The surface that this nanobody covered on its target, an ASCH domain protein from Jannaschia, ran from a helix near the amino terminus across several neighbouring loops. It combined small nonpolar patches with exposed backbone and many acidic side chains.

Target sequence: MTSLQEIVDANPEAETFRFGDDAARCDAILALVRSGRKTATCEAARHYGPRGDAWPEVGRRDVALDWDGTPALMVETVAVETRRWSEMDEAFVAAQGEFRDLAHWQKVYRPYFAATGGWSDDMKIMCETFRMVEDYAGKAP

Starting nanobody: DVQLQASGGGSVQAGGSLRLSCVASQNILGFFEVGWYRQVPGSQRERVALIVFGNTLYAGSVEGRFTISRDNAKNSIYLQMNNLKPEDSAVYYCRAVSKFSYWGQGTQVTVSS

Here is the predicted structure of the unmutated complex.
């Protein structure tokens, strides 16, 4: 099992993060990534900047942790764009792998954005496409 | 919105010690990762020390000399720096991670030979 220390030593620019907001959701999202169903994620653009998260860059690799802090996946950013709430579409929502359709995505994300800094129909959203480049759990015997 | 305020930097002779502090504007129990980074002008910010779910990680250049700690009751993250060397001179930034990342404003450490 590859330790986090070994991974960060080999990847000095990589950042760590977790999917979801609890253990069960984290596990479910990791499974979607592992199966190839999830290749996209989004977040309100306001959280990125010099005092916050780094804006994703094509080619950057980062480490997804499981809920308990164990390395789960390495992901690589493939594409990044900014969309307004009103510009979200079915294709991107489908790539997120977590939602039935755009209406379902809106029902989940509107209260989430409202609770995490505010919602508006012209808010800017970071939209990232990524691929899994390493599966740390799937490599263990 | 979480604000991190770093302090404790200063000038010190080689071999000396400093203790950096980083105070959060709200409790830090929800942060699964806290850490210290450093940067010299013209270089990338480098990872110095992390706590990830109770596991400590150190850059090889500081292992054995630096100790990271967190005090959840005081909403604080610390870096004890012993046996300082001129190459440790940098601006030091604290970071805390929950759903989002938060960075402190930095505190200068200058080590003279």
């Amino acid at each position: 099992m590859t330790s986090l220390q070994e991974i960060v030593d080999a990847n000095p620019e990589a950042e760590t993060f977790r999917f979801g907001d609890d253990a069960a959701r984290c596990d479910a999202i990791l499974a979607l990534v592992r199966s190839g169903r999830k290749t996209a994620t989004c977040e309100a653009a306001r959280h990125y900047g010099p005092r916050g998260d780094a804006w994703p860059e094509v080619g950057r690799r980062d480490v997804a942790l499981d809920w308990d802090g164990t390395p789960a996946l390495m992901v690589e950013t493939v594409a990044v764009e900014t969309r307004r709430w009103s510009e979200m579409d079915e294709a991107f929502v489908a790539a997120q792998g977590e939602f039935r359709d755009l209406a379902h995505w809106q029902k989940v994300y509107r209260p989430y954005f409202a609770a995490t800094g505010g919602w508006s129909d012209d808010m800017k959203i970071m939209c990232e496409t990524f691929r899994m480049v390493e599966d740390y759990a799937g490599k263990a015997p | 919105d979480v604000q991190l305020q770093a302090s404790g930097g200063g000038s010190v002779q080689a071999g000396g010690s400093l203790r950096l502090s980083c105070v959060a504007s709200q409790n830090i129990l929800g942060f699964f990762e806290v850490g210290w980074y450093r940067q010299v002008p013209g270089s990338q910010r480098e990872r110095v020390a992390l706590i990830v779910f109770g596991n400590t990680l150190y850059a090889g250049s500081v292992e054995g000399r630096f100790t990271i700690s967190r005090d959840n009751a005081k909403n604080s993250i610390y870096l004890q720096m012993n046996n300082l060397k001129p190459e440790d001179s940098a601006v030091y930034y604290c970071r805390a991670v929950s759903k989002f990342s938060y960075w402190g404003q930095g505190t200068q450490v200058t080590v003279s030979s």

All structures and outcomes here were computed rather than measured, with each change judged by how favourable its predicted interface looked. Residues are numbered sequentially along each chain, not by an antibody convention.

At the start, the binder's CDR2 lay against target Leu4, Gln5, Asp68 and Gly69, while CDR1 met Thr16 and Arg18. CDR3 reached target Glu15, His47, Asp53 and Tyr112, and framework residues also took part. This design was the first lead.

In round one, the Ser101His change in CDR3 was predicted to hurt. Serine had hydrogen-bonded to target Asp53 and rested against it. Histidine kept those interactions and added a bond to the backbone of target Thr16, so the contacts did not explain the decline.

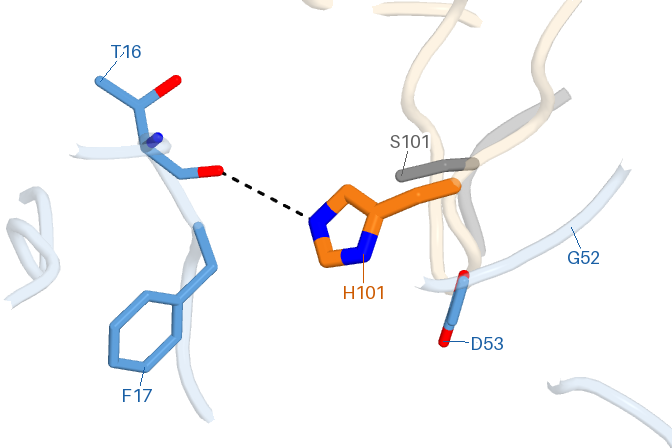
Ser101His is shown near target Thr16 and Asp53, with the old side chain gray, the new one orange and target residues blue. Throughout, dashed lines are the polar contacts of just the one model drawn; the text goes by what most predictions agree on, which may be fewer bonds.

For the Lys99Gln variant, also in CDR3, the interface was predicted to bind worse. Lysine had lain against target Tyr112, whereas glutamine only grazed Tyr112, Asp21 and Thr116. Neighbouring contacts also rearranged, but a long, positive side chain probably suited this spot between an aromatic ring and an acid.

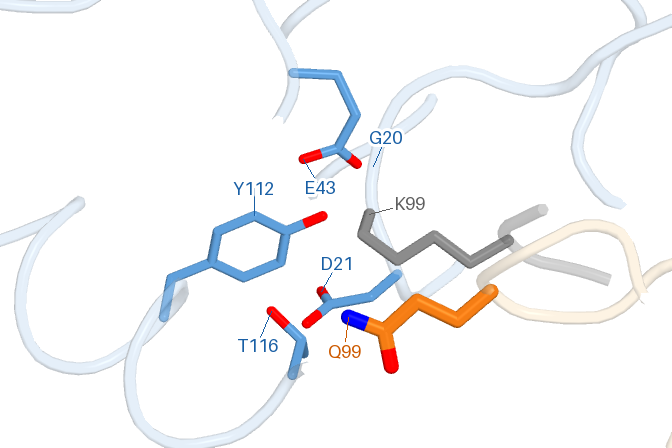
Lys99Gln is shown with target Asp21, Tyr112 and Thr116.

Round three put Leu57Asn into CDR2, and predicted binding diminished. Leucine had touched target Leu4 and Gln5. Asparagine hydrogen-bonded to Gln5 but let go of Leu4, while binder Phe32 lost target Phe17 and Leu65. The new polar bond apparently did not repay the lost nonpolar contact.

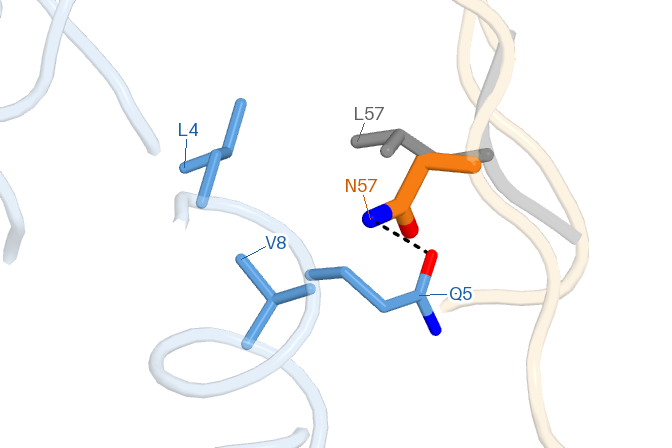
Leu57Asn is shown with target Leu4, Gln5 and Val8.

The paired Lys99Arg+Phe100Leu change in CDR3 seemed to help in the prediction. Arginine stayed against target Tyr112 and added a salt bridge to Asp21. Leucine kept phenylalanine's contacts with target Glu43 and His47 and also reached Thr116. Either could have driven the gain, since neither was tried alone.

Binder Arg95 also gained a salt bridge to target Asp53, but it had done so with Lys99Gln too. The double variant became the current lead.

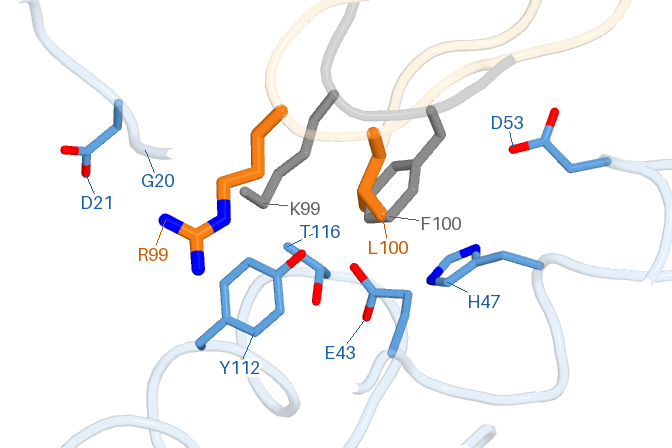
Lys99Arg+Phe100Leu is shown with target Asp21, Glu43, His47, Tyr112 and Thr116.

For the Leu57Lys+Arg99Ile variant, the interface was predicted to bind far worse. No reliable binding arrangement emerged, so the new contacts were unknown. Lysine brought a charge to the position beside target Leu4, and isoleucine could not replace arginine's salt bridge to Asp21. Either or both might have been responsible.

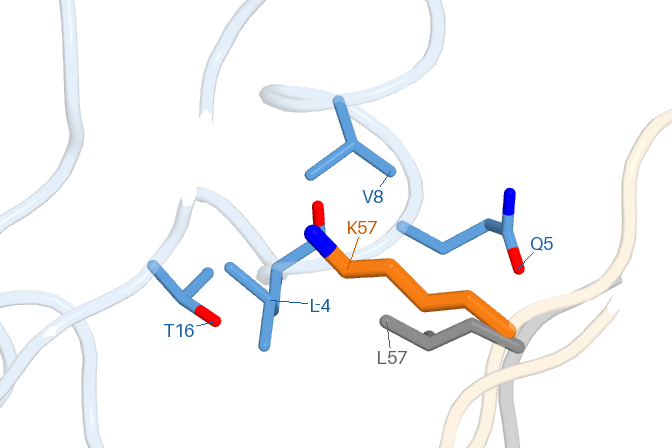
Leu57Lys, laid onto the earlier design's pose, is shown with target Leu4, Gln5 and Val8.

Round six introduced Asn55Glu in CDR2, and modelled binding weakened. Neither side chain touched the target consistently, although binder Phe32 again lost target Phe17 and Leu65. The effect was presumably indirect, perhaps through loop shape or added negative charge near an acidic surface.

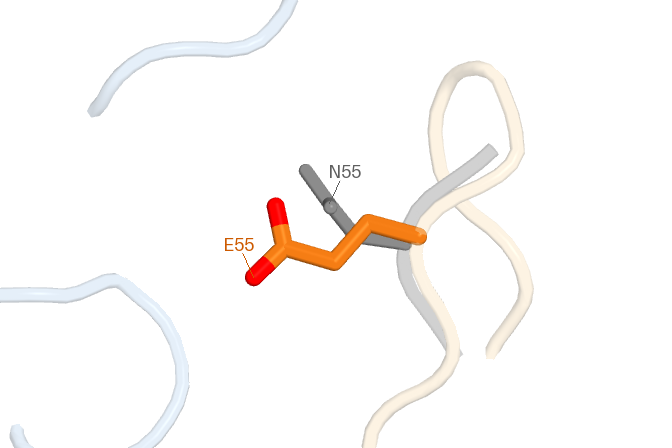
Asn55Glu is shown with no target residue close enough to draw.

The Glu33Gln change in CDR1 was predicted to help greatly. Both side chains hydrogen-bonded to target Thr16, so the contacts alone gave no explanation. Glutamine has nearly the shape of glutamate without its charge, and it may have relieved repulsion from target acids such as Glu15. This variant took over as the current lead.

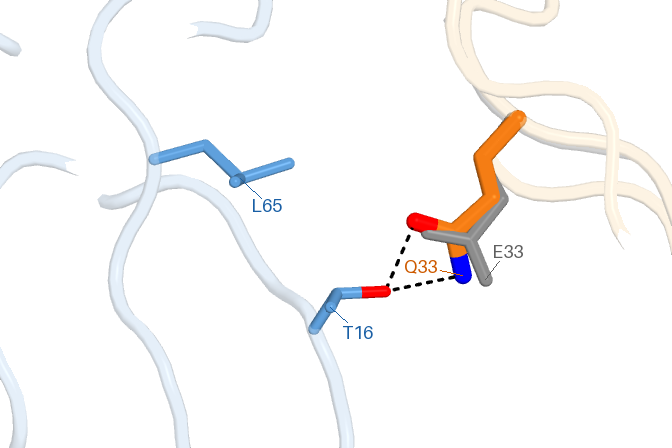
Glu33Gln is shown with target Thr16 and Leu65.

For the Thr56Val variant in CDR2, the interface was predicted to bind about the same. Threonine and valine, which are similar in shape, each only brushed target Gln5, suggesting that the hydroxyl contributed little. The current lead kept threonine.

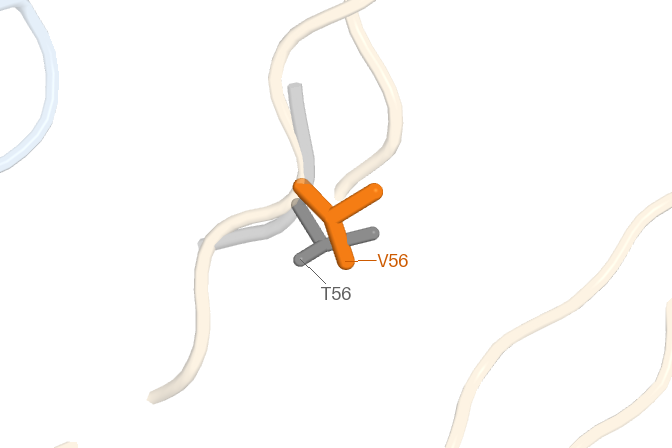
Thr56Val is shown without any target residue in drawing range.

Round nine tried Leu57Ala, and predicted binding was enhanced. Despite being smaller, alanine retained target Leu4 and Gln5 and added Val8. Elsewhere, binder Gln33 and Arg47 gained hydrogen bonds to the target backbone at Thr16 and Asn11, respectively, and binder Tyr37 settled against Glu15, while Phe53 lost target Trp67.

A small nonpolar group may have let the binder sit closer to the helix, which would also fit the poorer showing of polar asparagine. Ala57 joined the current lead.

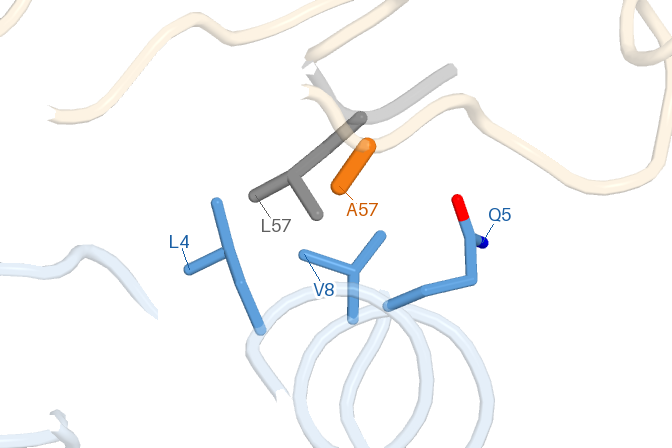
Leu57Ala is shown with target Leu4, Gln5 and Val8.

The Ala57Asp+Tyr58Phe change in CDR2 was predicted to hurt badly, leaving no dependable model of the complex. Alanine had nestled against target Leu4, Gln5 and Val8, and tyrosine had bonded to Gln5 through its backbone. Aspartate would bring charge to a largely nonpolar patch near target Asp9, but this round alone could not separate the two changes.

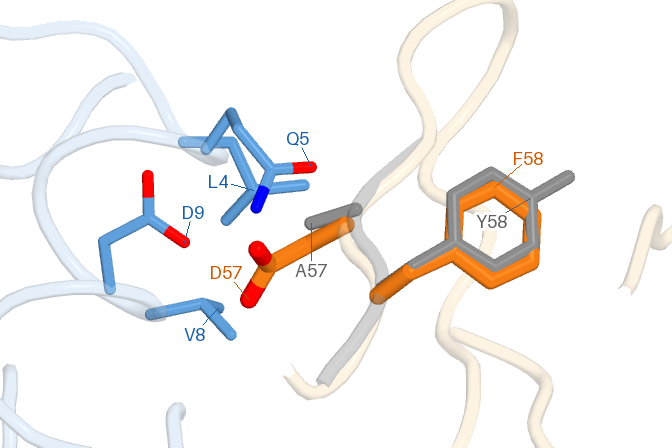
Ala57Asp+Tyr58Phe, laid onto the earlier design's pose, is shown with target Leu4, Gln5, Val8 and Asp9.

For the Arg95Met variant in CDR3, the interface was predicted to bind much worse. Arginine had formed salt bridges with target Glu15 and Asp53, whereas uncharged methionine found no lasting partner. The binder shifted, losing the bridge from its Arg99 to target Asp21 and the bond from its Arg47 to the Pro12 backbone. The positive charge at 95 probably anchored the wider arrangement.

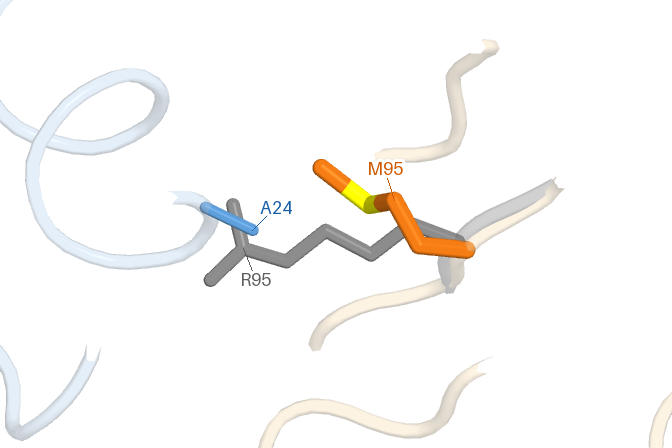
Arg95Met is shown with target Ala24, with the old binder laid onto the new pose.

Round twelve brought Thr56Pro, and predicted binding fell sharply. Threonine had only skimmed target Leu4 and Gln5, and proline made no consistent contact. The binder moved, separating its Gln33 from the target's Thr16 backbone, Arg47 from Glu15, and Leu50 from Leu4. Since valine had been tolerated here, proline's constrained backbone and missing amide hydrogen were the likely trouble.

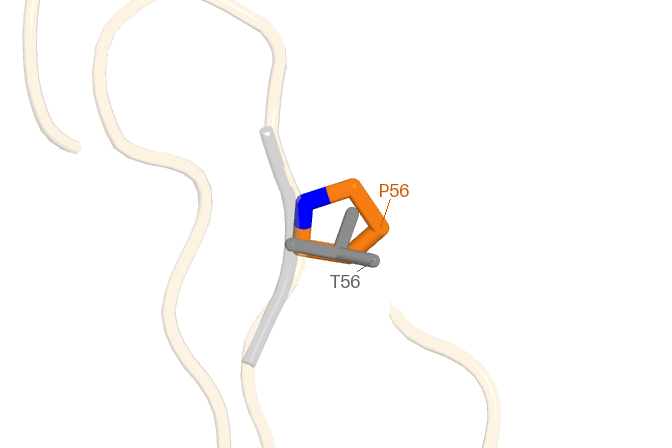
Thr56Pro is shown with the old binder laid onto the new pose and no target residue near enough to draw.

The Tyr58Phe change, now made alone, seemed to do essentially nothing to predicted binding. The hydrogen bond to target Gln5 came from the binder's backbone and survived removal of the ring hydroxyl. This pointed to Ala57Asp as the likelier cause of the collapse in round ten. Tyrosine stayed in the current lead.

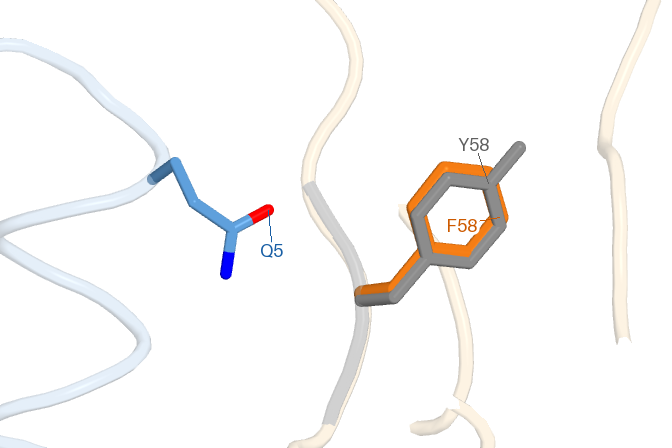
Tyr58Phe is shown with target Gln5.

For the Phe53Tyr variant in CDR2, the interface was expected to bind much as before. Tyrosine preserved the ring's contact with target Asp68 and Gly69, touched Trp67, and hydrogen-bonded to Arg18 and the Trp67 backbone. Those bonds may merely have replaced bonds to water, and the change was not kept.

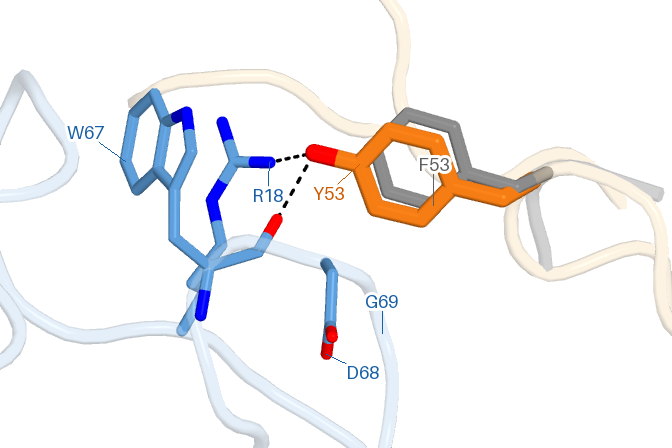
Phe53Tyr is shown with target Arg18, Trp67, Asp68 and Gly69.

Round fifteen made Phe32Ile in CDR1, and computed binding diminished. Both side chains leaned on target Arg18, but binder Arg47 lost its bond to the backbone of target Asn11. A flat aromatic ring may have suited Arg18 better than a branched aliphatic group did.

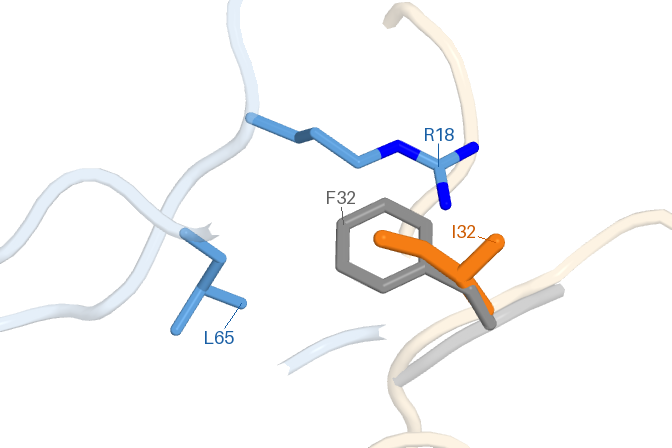
Phe32Ile is shown with target Arg18 and Leu65.

The Val52His change in CDR2 was predicted to hurt severely. Valine had fitted against target Leu4 and Gly69. Histidine kept Gly69 but traded Leu4 for Arg18 and a bond to the Trp67 backbone. The binder shifted, and its Gln33 lost the target's Thr16 backbone while its Tyr37 lost Glu15. The larger, polar ring probably did not fit valine's space.

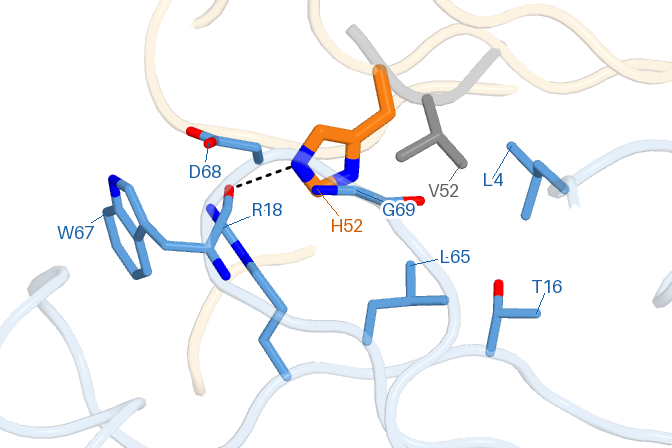
Val52His is shown with target Leu4, Arg18, Trp67 and Gly69.

The best design overall was therefore the lead from round nine, carrying Glu33Gln+Leu57Ala+Lys99Arg+Phe100Leu. It was predicted to bind far better than the starting nanobody, with a well-defined modelled interface.

Final nanobody: DVQLQASGGGSVQAGGSLRLSCVASQNILGFFQVGWYRQVPGSQRERVALIVFGNTAYAGSVEGRFTISRDNAKNSIYLQMNNLKPEDSAVYYCRAVSRLSYWGQGTQVTVSS

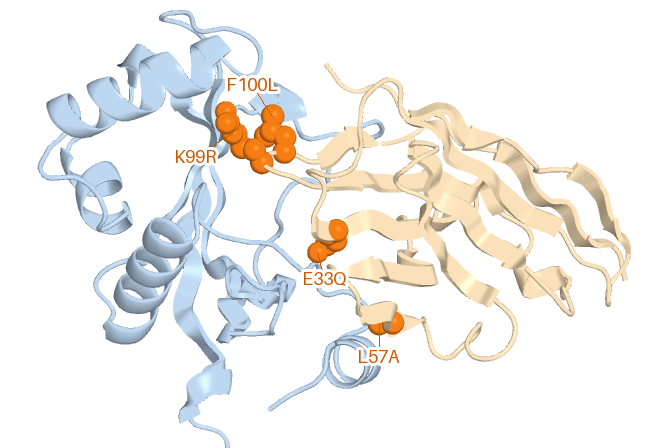
The whole final complex is shown with the target pale blue, the binder pale orange and the side chains that differ from the start as orange spheres.

Taken together, the predictions favoured positive side chains facing the target's acids. Binder Arg95 paired with Glu15 and Asp53, and Arg99, introduced together with Leu100, reached Asp21 while resting on Tyr112. Framework Arg47, though never varied, also engaged Glu15 and the adjoining backbone. Opposite target Thr16, neutral glutamine at binder position 33 was strongly preferred to glutamate.

Around target Leu4, the models favoured compact nonpolar residues, with valine at binder position 52 and alanine at 57. They also preferred an aromatic ring at 32 against target Arg18, and serine over histidine at 101 beside Asp53. Positions 53, 56 and 58 tolerated close substitutes without gain. The predictions argued against removing the positive charge at 95 or 99, placing acids at 33 or 55, using polar or charged groups at 52 or 57, and putting proline at 56.